Interviewer: The target is a bacterial phosphoglycolate phosphatase.

Target sequence: MFEVYLFDWGDTLMVDSKDTAGKMCDWSEVQAMPGAYEVLEKLSQQAKIYIATGASSSSADDIEKAFQRVNMSQFIDGYFCQDNLGIAKGLPDFLPAIIARLGRPQAAIAMVGDSWQKDMQPALLAGIQPIWLSQQAEVASYPAIRIIRCLNELCCP

Starting minibinder: GPEWLEDFMMMLSDEQFRRLRRLAPVFWALRKKEDGLDMTPEEFERFLDEVERRREEEKRRTGRPMR

Modelled complex:
């Protein structure tokens, strides 16, 4: 259990429809990833939850609106994005800037995401705890990275 | 290839590069699996040695850490 969970947004907590133009908060349909509601509800009882997204055109308010549409915004303590950090998620300074704003030890912070390049590698380099949501990654092959197959594993075995 | 990887590693802070060096076998294995890195572990270590040398040269040139 960590004091803070940073979550990626698309294909981690909400389904990302690659063929849909515009900001997710404006899509005709939005959908939570399987297990997202349950895991956020349970984790929020004992930890702070923030979104750490590479979405470059969405403000924090836009991201919150998307989570409101799937009834999950009440569990989220804040949103970090290019708009409010001034740093693109692909840059090495993205997570260090978030860590500095949180003011907590790196060991108390987890990063949950589906991408090796966008989520896990930056987490390892920033010294925060990587949790990789992946169907393809080999379980227990890399002791520095926790691999989960579904979000429900964050709260359960 | 190595040019995109070197560019990425040149952007890291000194603390981030230190973590990369400490975790080099993990990074090699994951990059081989996920990104198709065409290097042996020994080639990757030599690549990291070269990047470290270039980072030290850059720090001498600018008089500043890689931050």
């Amino acid at each position: 259990m960590f004091e803070v969970y940073l979550f990626d947004w698309g294909d981690t907590l909400m389904v990302d429809s690659k063929d849909t133009a515009g900001k997710m908060c404006d899509w005709s349909e939005v959908q939570a990833m399987p297990g997202a509601y349950e895991v956020l509800e349970k984790l929020s009882q004992q930890a702070k939850i923030y979104i750490a997204t590479g979405a470059s055109s969405s403000s924090a308010d836009d991201i919150e609106k998307a989570f409101q549409r799937v009834n999950m915004s009440q569990f989220i303590d804040g949103y970090f994005c290019q708009d409010n950090l001034g740093i693109a998620k692909g840059l090495p300074d993205f997570l260090p800037a978030i860590i500095a704003r949180l003011g907590r030890p790196q060991a108390a912070i987890a990063m949950v995401g589906d991408s090796w390049q966008k989520d896990m590698q930056p987490a390892l380099l920033a010294g925060i705890q990587p949790i990789w949501l992946s169907q393809q990654a080999e379980v227990a092959s890399y002791p520095a990275i926790r691999i989960i197959r579904c979000l429900n594993e964050l709260c359960c075995p | 290839g190595p040019e995109w990887l070197e560019d990425f590693m040149m952007m890291l802070s000194d603390e981030q590069f230190r973590r990369l060096r400490r975790l080099a076998p993990v990074f090699w294995a994951l990059r081989k699996k996920e990104d198709g890195l065409d290097m042996t572990p020994e080639e990757f270590e030599r690549f990291l040695d070269e990047v470290e040398r270039r980072r030290e040269e850059e720090k001498r040139r600018t008089g500043r850490p890689m931050r």

Designer: All structures and binding outcomes here are computed predictions, not measurements.

Interviewer: The first step is Val26→Leu, in the binder's second helix, where valine only grazes the target's Tyr142. Is that affinity-enhancing, affinity-reducing or affinity-neutral?

Designer: Affinity-enhancing, as predicted, so it enters the baseline. Leucine rests against the target's Tyr142 and Ile145, probably because its extra length reaches a hydrophobic patch that valine mostly misses.

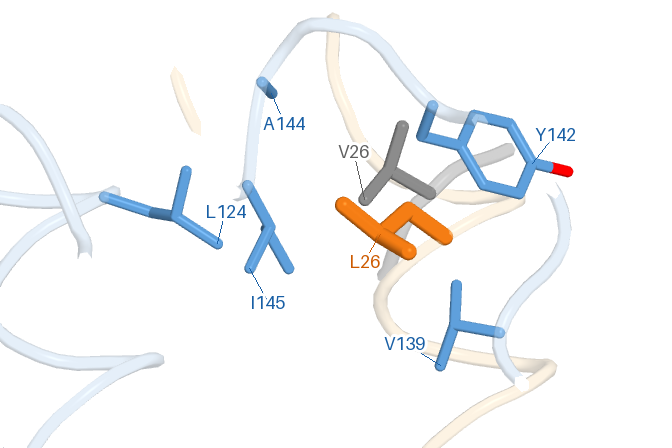
Val26→Leu near target Tyr142 and Ile145, with the old side chain gray, the new one orange and target residues blue. Throughout, dashed lines are the polar contacts of just the one model drawn; some don't hold up in repeat predictions, and the text doesn't count them.

Interviewer: On the same helix, Asp35 just brushes the target's Trp116 and Gln117 in this baseline. Does Asp35→Glu make the binder less effective?

Designer: No, it is predicted to be more effective, and the change stays. Glutamate lies against Trp116 and hydrogen-bonds to it. The added carbon seems to bring the same charge within better reach.

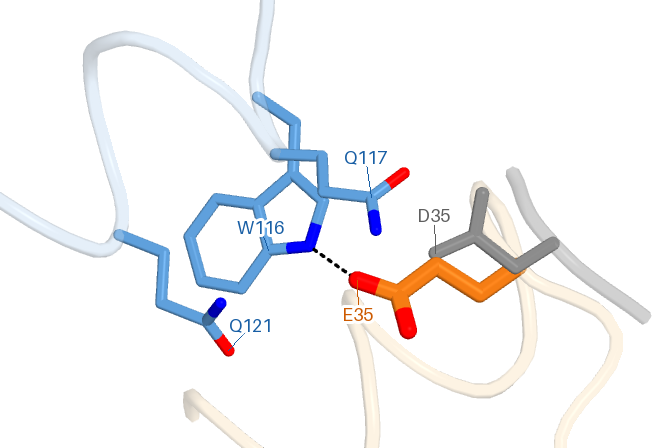
Asp35→Glu beside target Trp116, Gln117 and Gln121.

Interviewer: Binder Phe27 nestles among the target's Trp116, Gln121, Leu124 and Leu125. Gain, loss or no change from Phe27→Ser?

Designer: A large predicted loss. Serine makes no lasting contact, and the binder's Leu26 and Leu30 lose packing too. The ring likely anchors a hydrophobic cluster that a small polar group cannot support.

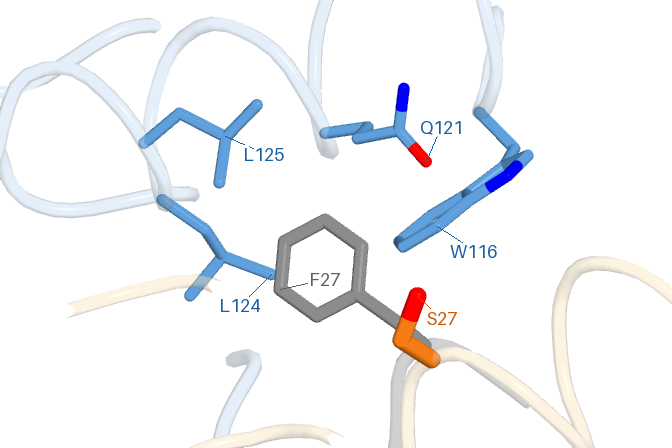
Phe27→Ser among target Trp116, Gln121, Leu124 and Leu125.

Interviewer: Binder Leu30 touches the target's Trp116, Trp132 and Tyr142. Does Leu30→Trp weaken the interaction?

Designer: Yes, the modelled interaction weakens. Tryptophan trades Trp132 for the target's Gln117, and binder Arg31 loses its hydrogen bond to target Gln121. The ring may be too bulky for this site.

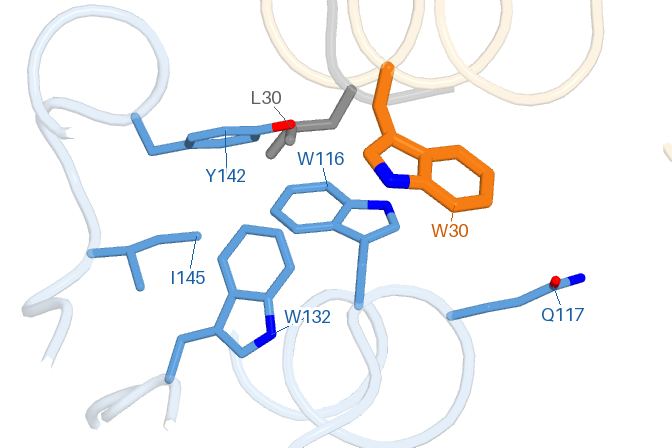
Leu30→Trp with target Trp116, Gln117, Trp132 and Tyr142.

Interviewer: Binder Gln16 hydrogen-bonds to the backbone of target Pro92 and leans on Leu125. By your best estimate, does Gln16→Leu strengthen, weaken or preserve binding?

Designer: It greatly weakens predicted binding. No reliable bound arrangement emerges, so there are no new contacts to read, but leucine's side chain cannot supply that hydrogen bond.

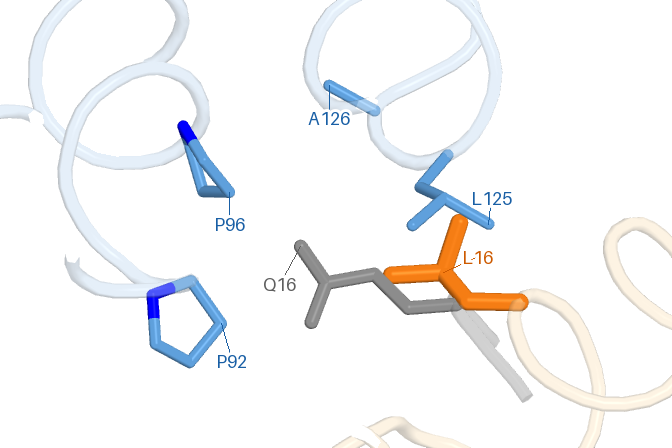
Gln16→Leu near target Pro92 and Leu125.

Interviewer: Binder Lys33 forms a salt bridge with target Glu138. How would you categorise Lys33→Arg?

Designer: Affinity-neutral in the prediction, so lysine stays. Arginine hydrogen-bonds to target Tyr142 instead, perhaps exchanging one polar contact for another of similar worth.

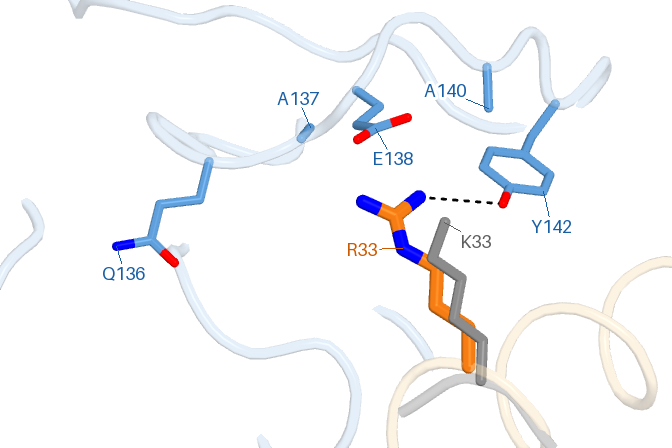
Lys33→Arg near target Glu138 and Tyr142.

Interviewer: In the baseline, Leu26 sits against the target's Leu124 and Tyr142. Does Leu26→Arg render the binder less effective?

Designer: Yes, far less effective, as modelled. Arginine meets target Pro143 instead of those partners. Its charge probably suits the hydrophobic patch poorly.

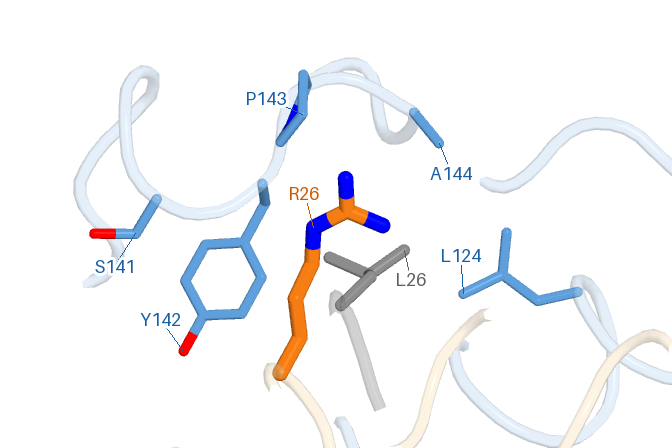
Leu26→Arg with target Leu124, Tyr142 and Pro143.

Interviewer: And Leu26→Ala, replacing that same leucine: gain, loss or no change?

Designer: A large computed loss. Alanine has no stable hold on the target. Alongside valine and arginine, it suggests that this position needs both reach and nonpolar character.

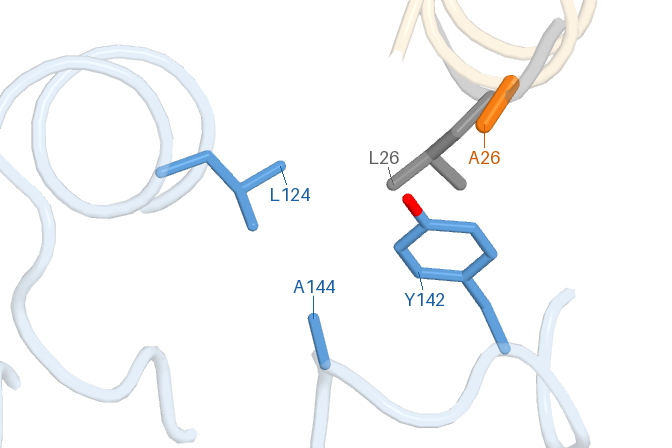
Leu26→Ala near target Leu124 and Tyr142.

Interviewer: Back to Leu30, amid the target's Trp116, Trp132 and Tyr142. Does Leu30→Ile weaken the interaction?

Designer: No, the predicted interaction is essentially unaffected, and leucine stays. Isoleucine keeps the same aromatic partners, plausibly because it is similarly sized and just as oily.

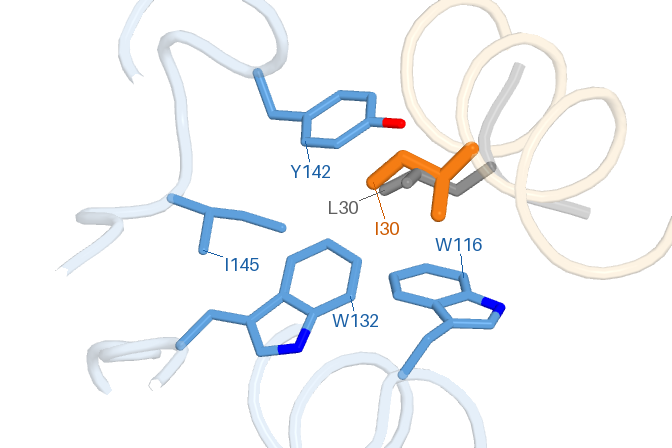
Leu30→Ile among target Trp116, Trp132 and Tyr142.

Interviewer: What is your estimate for Gln16→Ile, at the glutamine that bonds to target Pro92?

Designer: Much weaker binding is expected, again with no trustworthy placement of the binder. Neither leucine nor isoleucine substitutes here, which points to the hydrogen bond as the likely requirement.

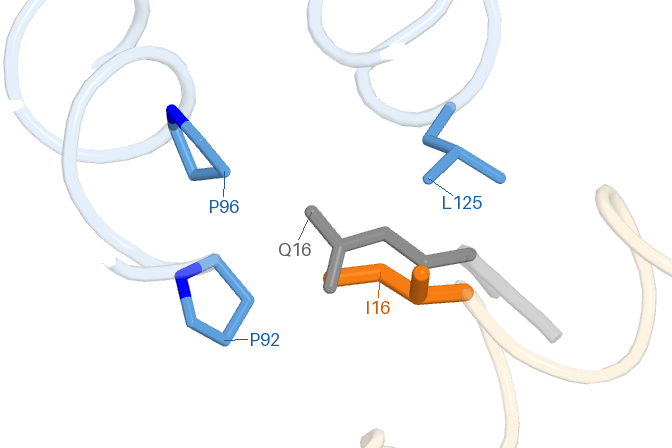
Gln16→Ile near target Pro92, Pro96 and Leu125.

Interviewer: Lys33→Leu replaces the lysine paired with target Glu138. Which category does that fall in?

Designer: Sharply affinity-reducing, by prediction, and the binder's position becomes uncertain. Since arginine is tolerated without that salt bridge, a long polar or positive side chain may matter more than the particular pairing.

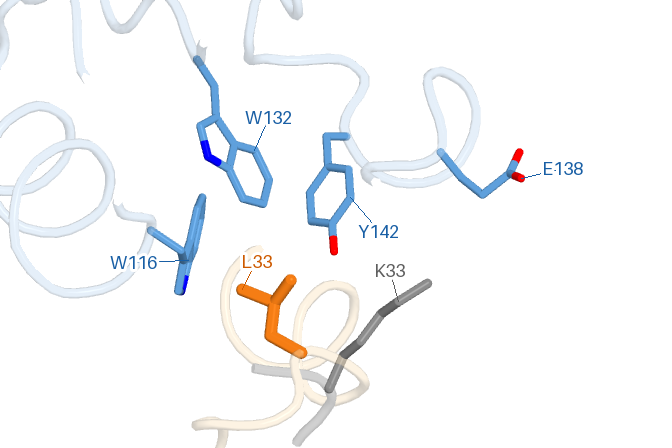
Lys33→Leu near target Trp132, Glu138 and Tyr142.

Interviewer: Does Leu30→Tyr, at the leucine touching target Trp116, Trp132 and Tyr142, make the binder less effective?

Designer: Yes, less effective in the model. Tyrosine retains only Trp116, and binder Glu34 loses its packing against both tryptophans. An aromatic ring again seems the wrong shape here.

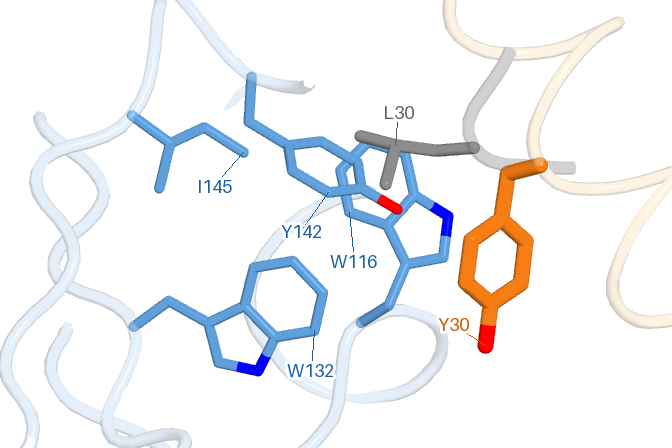
Leu30→Tyr with target Trp116, Trp132 and Tyr142.

Interviewer: Binder Glu35 touches and hydrogen-bonds to target Trp116. Gain, loss or no change from Glu35→Val?

Designer: A large predicted loss. Valine merely skims target Gln117, and the bond from binder Arg31 to target Gln121 disappears. Valine lacks a polar tip and is probably too short to reach Trp116.

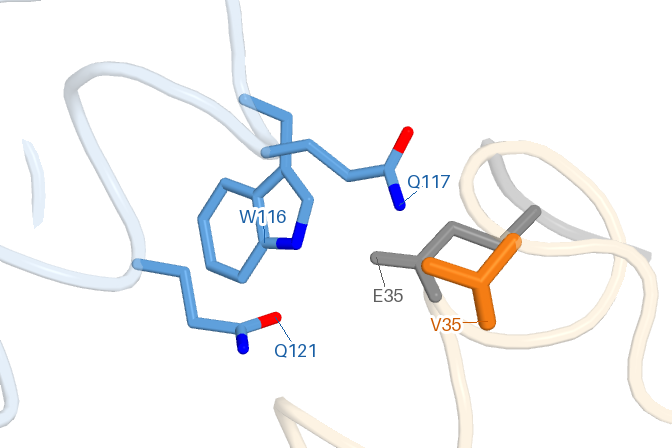
Glu35→Val beside target Trp116, Gln117 and Gln121.

Interviewer: Binder Leu23 rests on target Leu124. Does Leu23→Ile weaken the interaction?

Designer: Yes, the computed interaction weakens greatly. Isoleucine still touches Leu124, though binder Glu35 loses its packing on target Trp116. The contacts do not explain so large an effect.

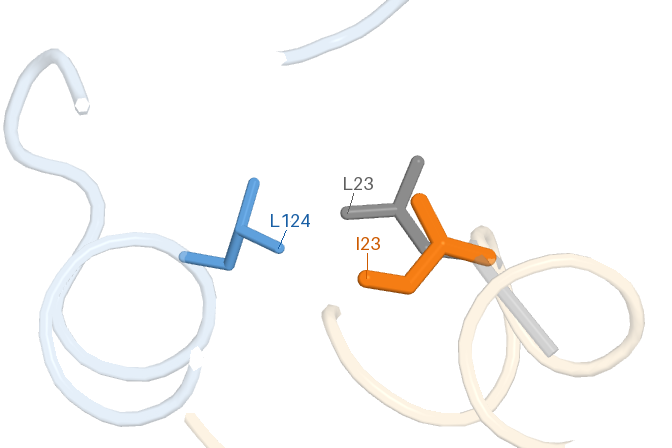
Leu23→Ile beside target Leu124.

Interviewer: Binder Arg31 hydrogen-bonds to target Gln121. Would you estimate that Arg31→Tyr strengthens, weakens or preserves binding?

Designer: It strengthens it, by this prediction, and joins the baseline. Tyrosine also hydrogen-bonds to Gln121, while packing against both that residue and target Trp116. The benefit likely comes from adding a ring's surface without giving up the polar link.

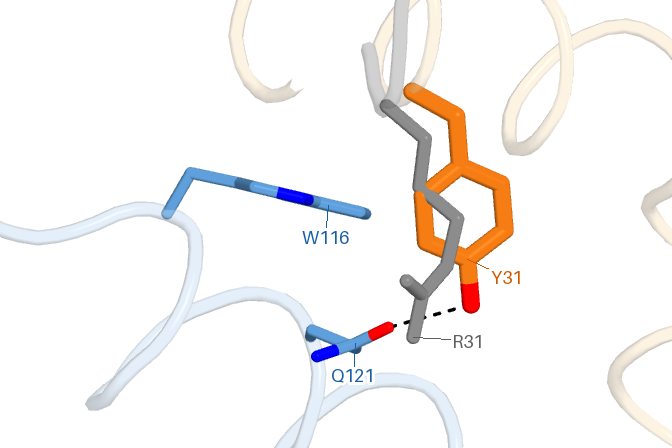
Arg31→Tyr beside target Trp116 and Gln121.

Interviewer: In the binder's first helix, Phe8 lies against the target's Gln121 and Leu125. How do you categorise Phe8→Tyr?

Designer: Affinity-neutral, as computed, so phenylalanine remains. Tyrosine keeps those contacts and also touches target Pro92. The ring they share presumably does most of the work.

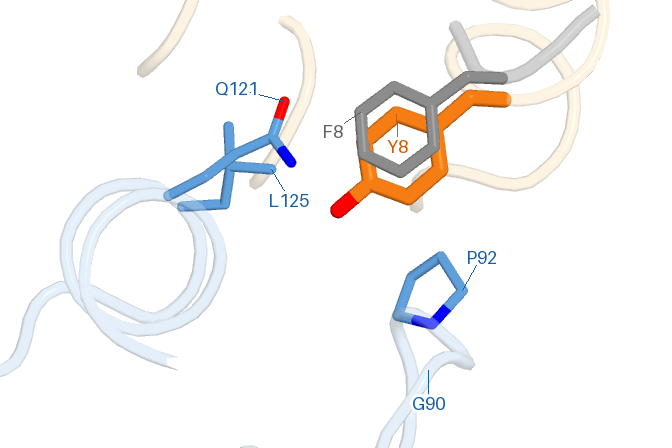
Phe8→Tyr with target Pro92, Gln121 and Leu125.

Interviewer: Does Leu30→Gln, among the target's Trp116, Trp132 and Tyr142, leave the binder less effective?

Designer: Yes, predicted binding falls. Glutamine hydrogen-bonds to Tyr142 but gives up Trp132, and the binder's Tyr31 loses contact with Trp116. Tryptophan and tyrosine also miss Trp132 from here, whereas isoleucine keeps it, so that contact appears important.

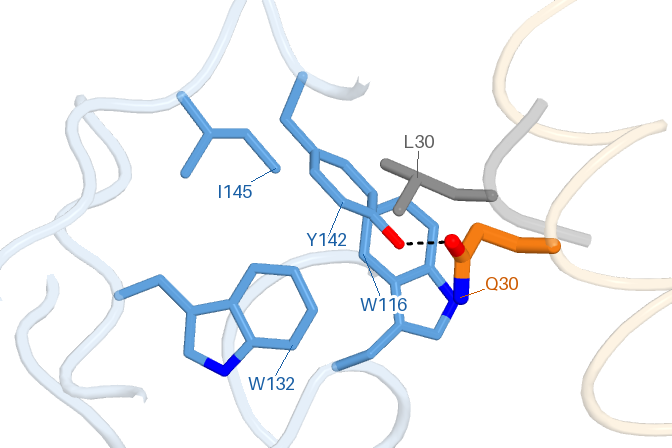
Leu30→Gln among target Trp116, Trp132 and Tyr142.

Interviewer: Glu52, in the binder's third helix, has no persistent target contact. Gain, loss or no change from Glu52→Asp?

Designer: Essentially no change is predicted, and the baseline stands. Aspartate does not engage the target either, probably because this position lies away from the interface.

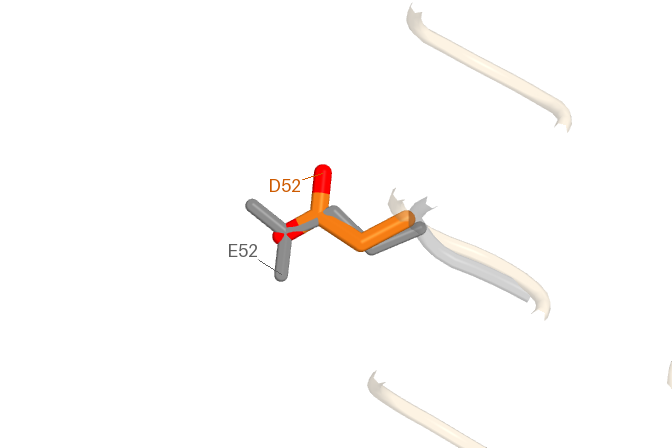
Glu52→Asp, with no target residue close enough to be drawn.

Interviewer: Which design comes out best overall?

Designer: The one carrying Val26→Leu, Asp35→Glu and Arg31→Tyr. It is predicted to bind far better than the start, with a confidently modelled interface.

Its sequence: GPEWLEDFMMMLSDEQFRRLRRLAPLFWALYKKEEGLDMTPEEFERFLDEVERRREEEKRRTGRPMR

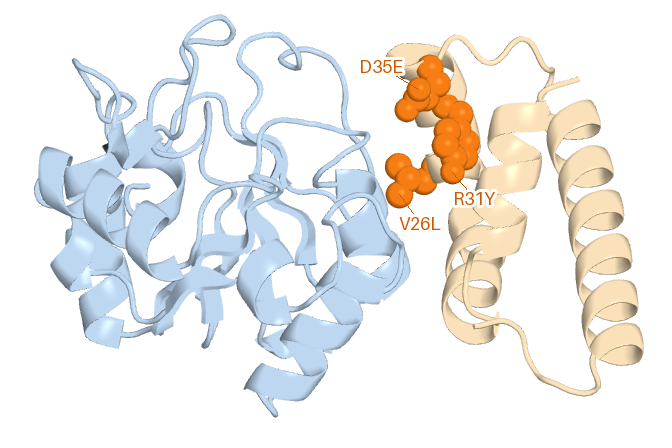
The final complex, with the target pale blue, the binder pale orange and side chains that differ from the start as orange spheres.

Interviewer: So what does this target want from a binder?

Designer: The predictions favor a helix with a closely fitted hydrophobic face. Binder Phe27 covers the target's Trp116, Leu124 and Leu125. Leucine at 26 reaches the target's Leu124, Tyr142 and Ile145, while leucine or isoleucine at 30 fits among its Trp116, Trp132 and Tyr142.

Around that face, they favor side chains that combine reach with a polar end: glutamine at 16 for the backbone of target Pro92, tyrosine at 31 for its Gln121 and Trp116, glutamate at 35 for Trp116 again, and lysine or arginine at 33.

They argue against small side chains at 26 or 27, arginine at 26, aromatic rings or glutamine at 30, and aliphatic replacements at 16, 33 or 35. Even a conservative swap depends on its setting: isoleucine can stand in for leucine at 30, but is predicted to cost heavily at 23.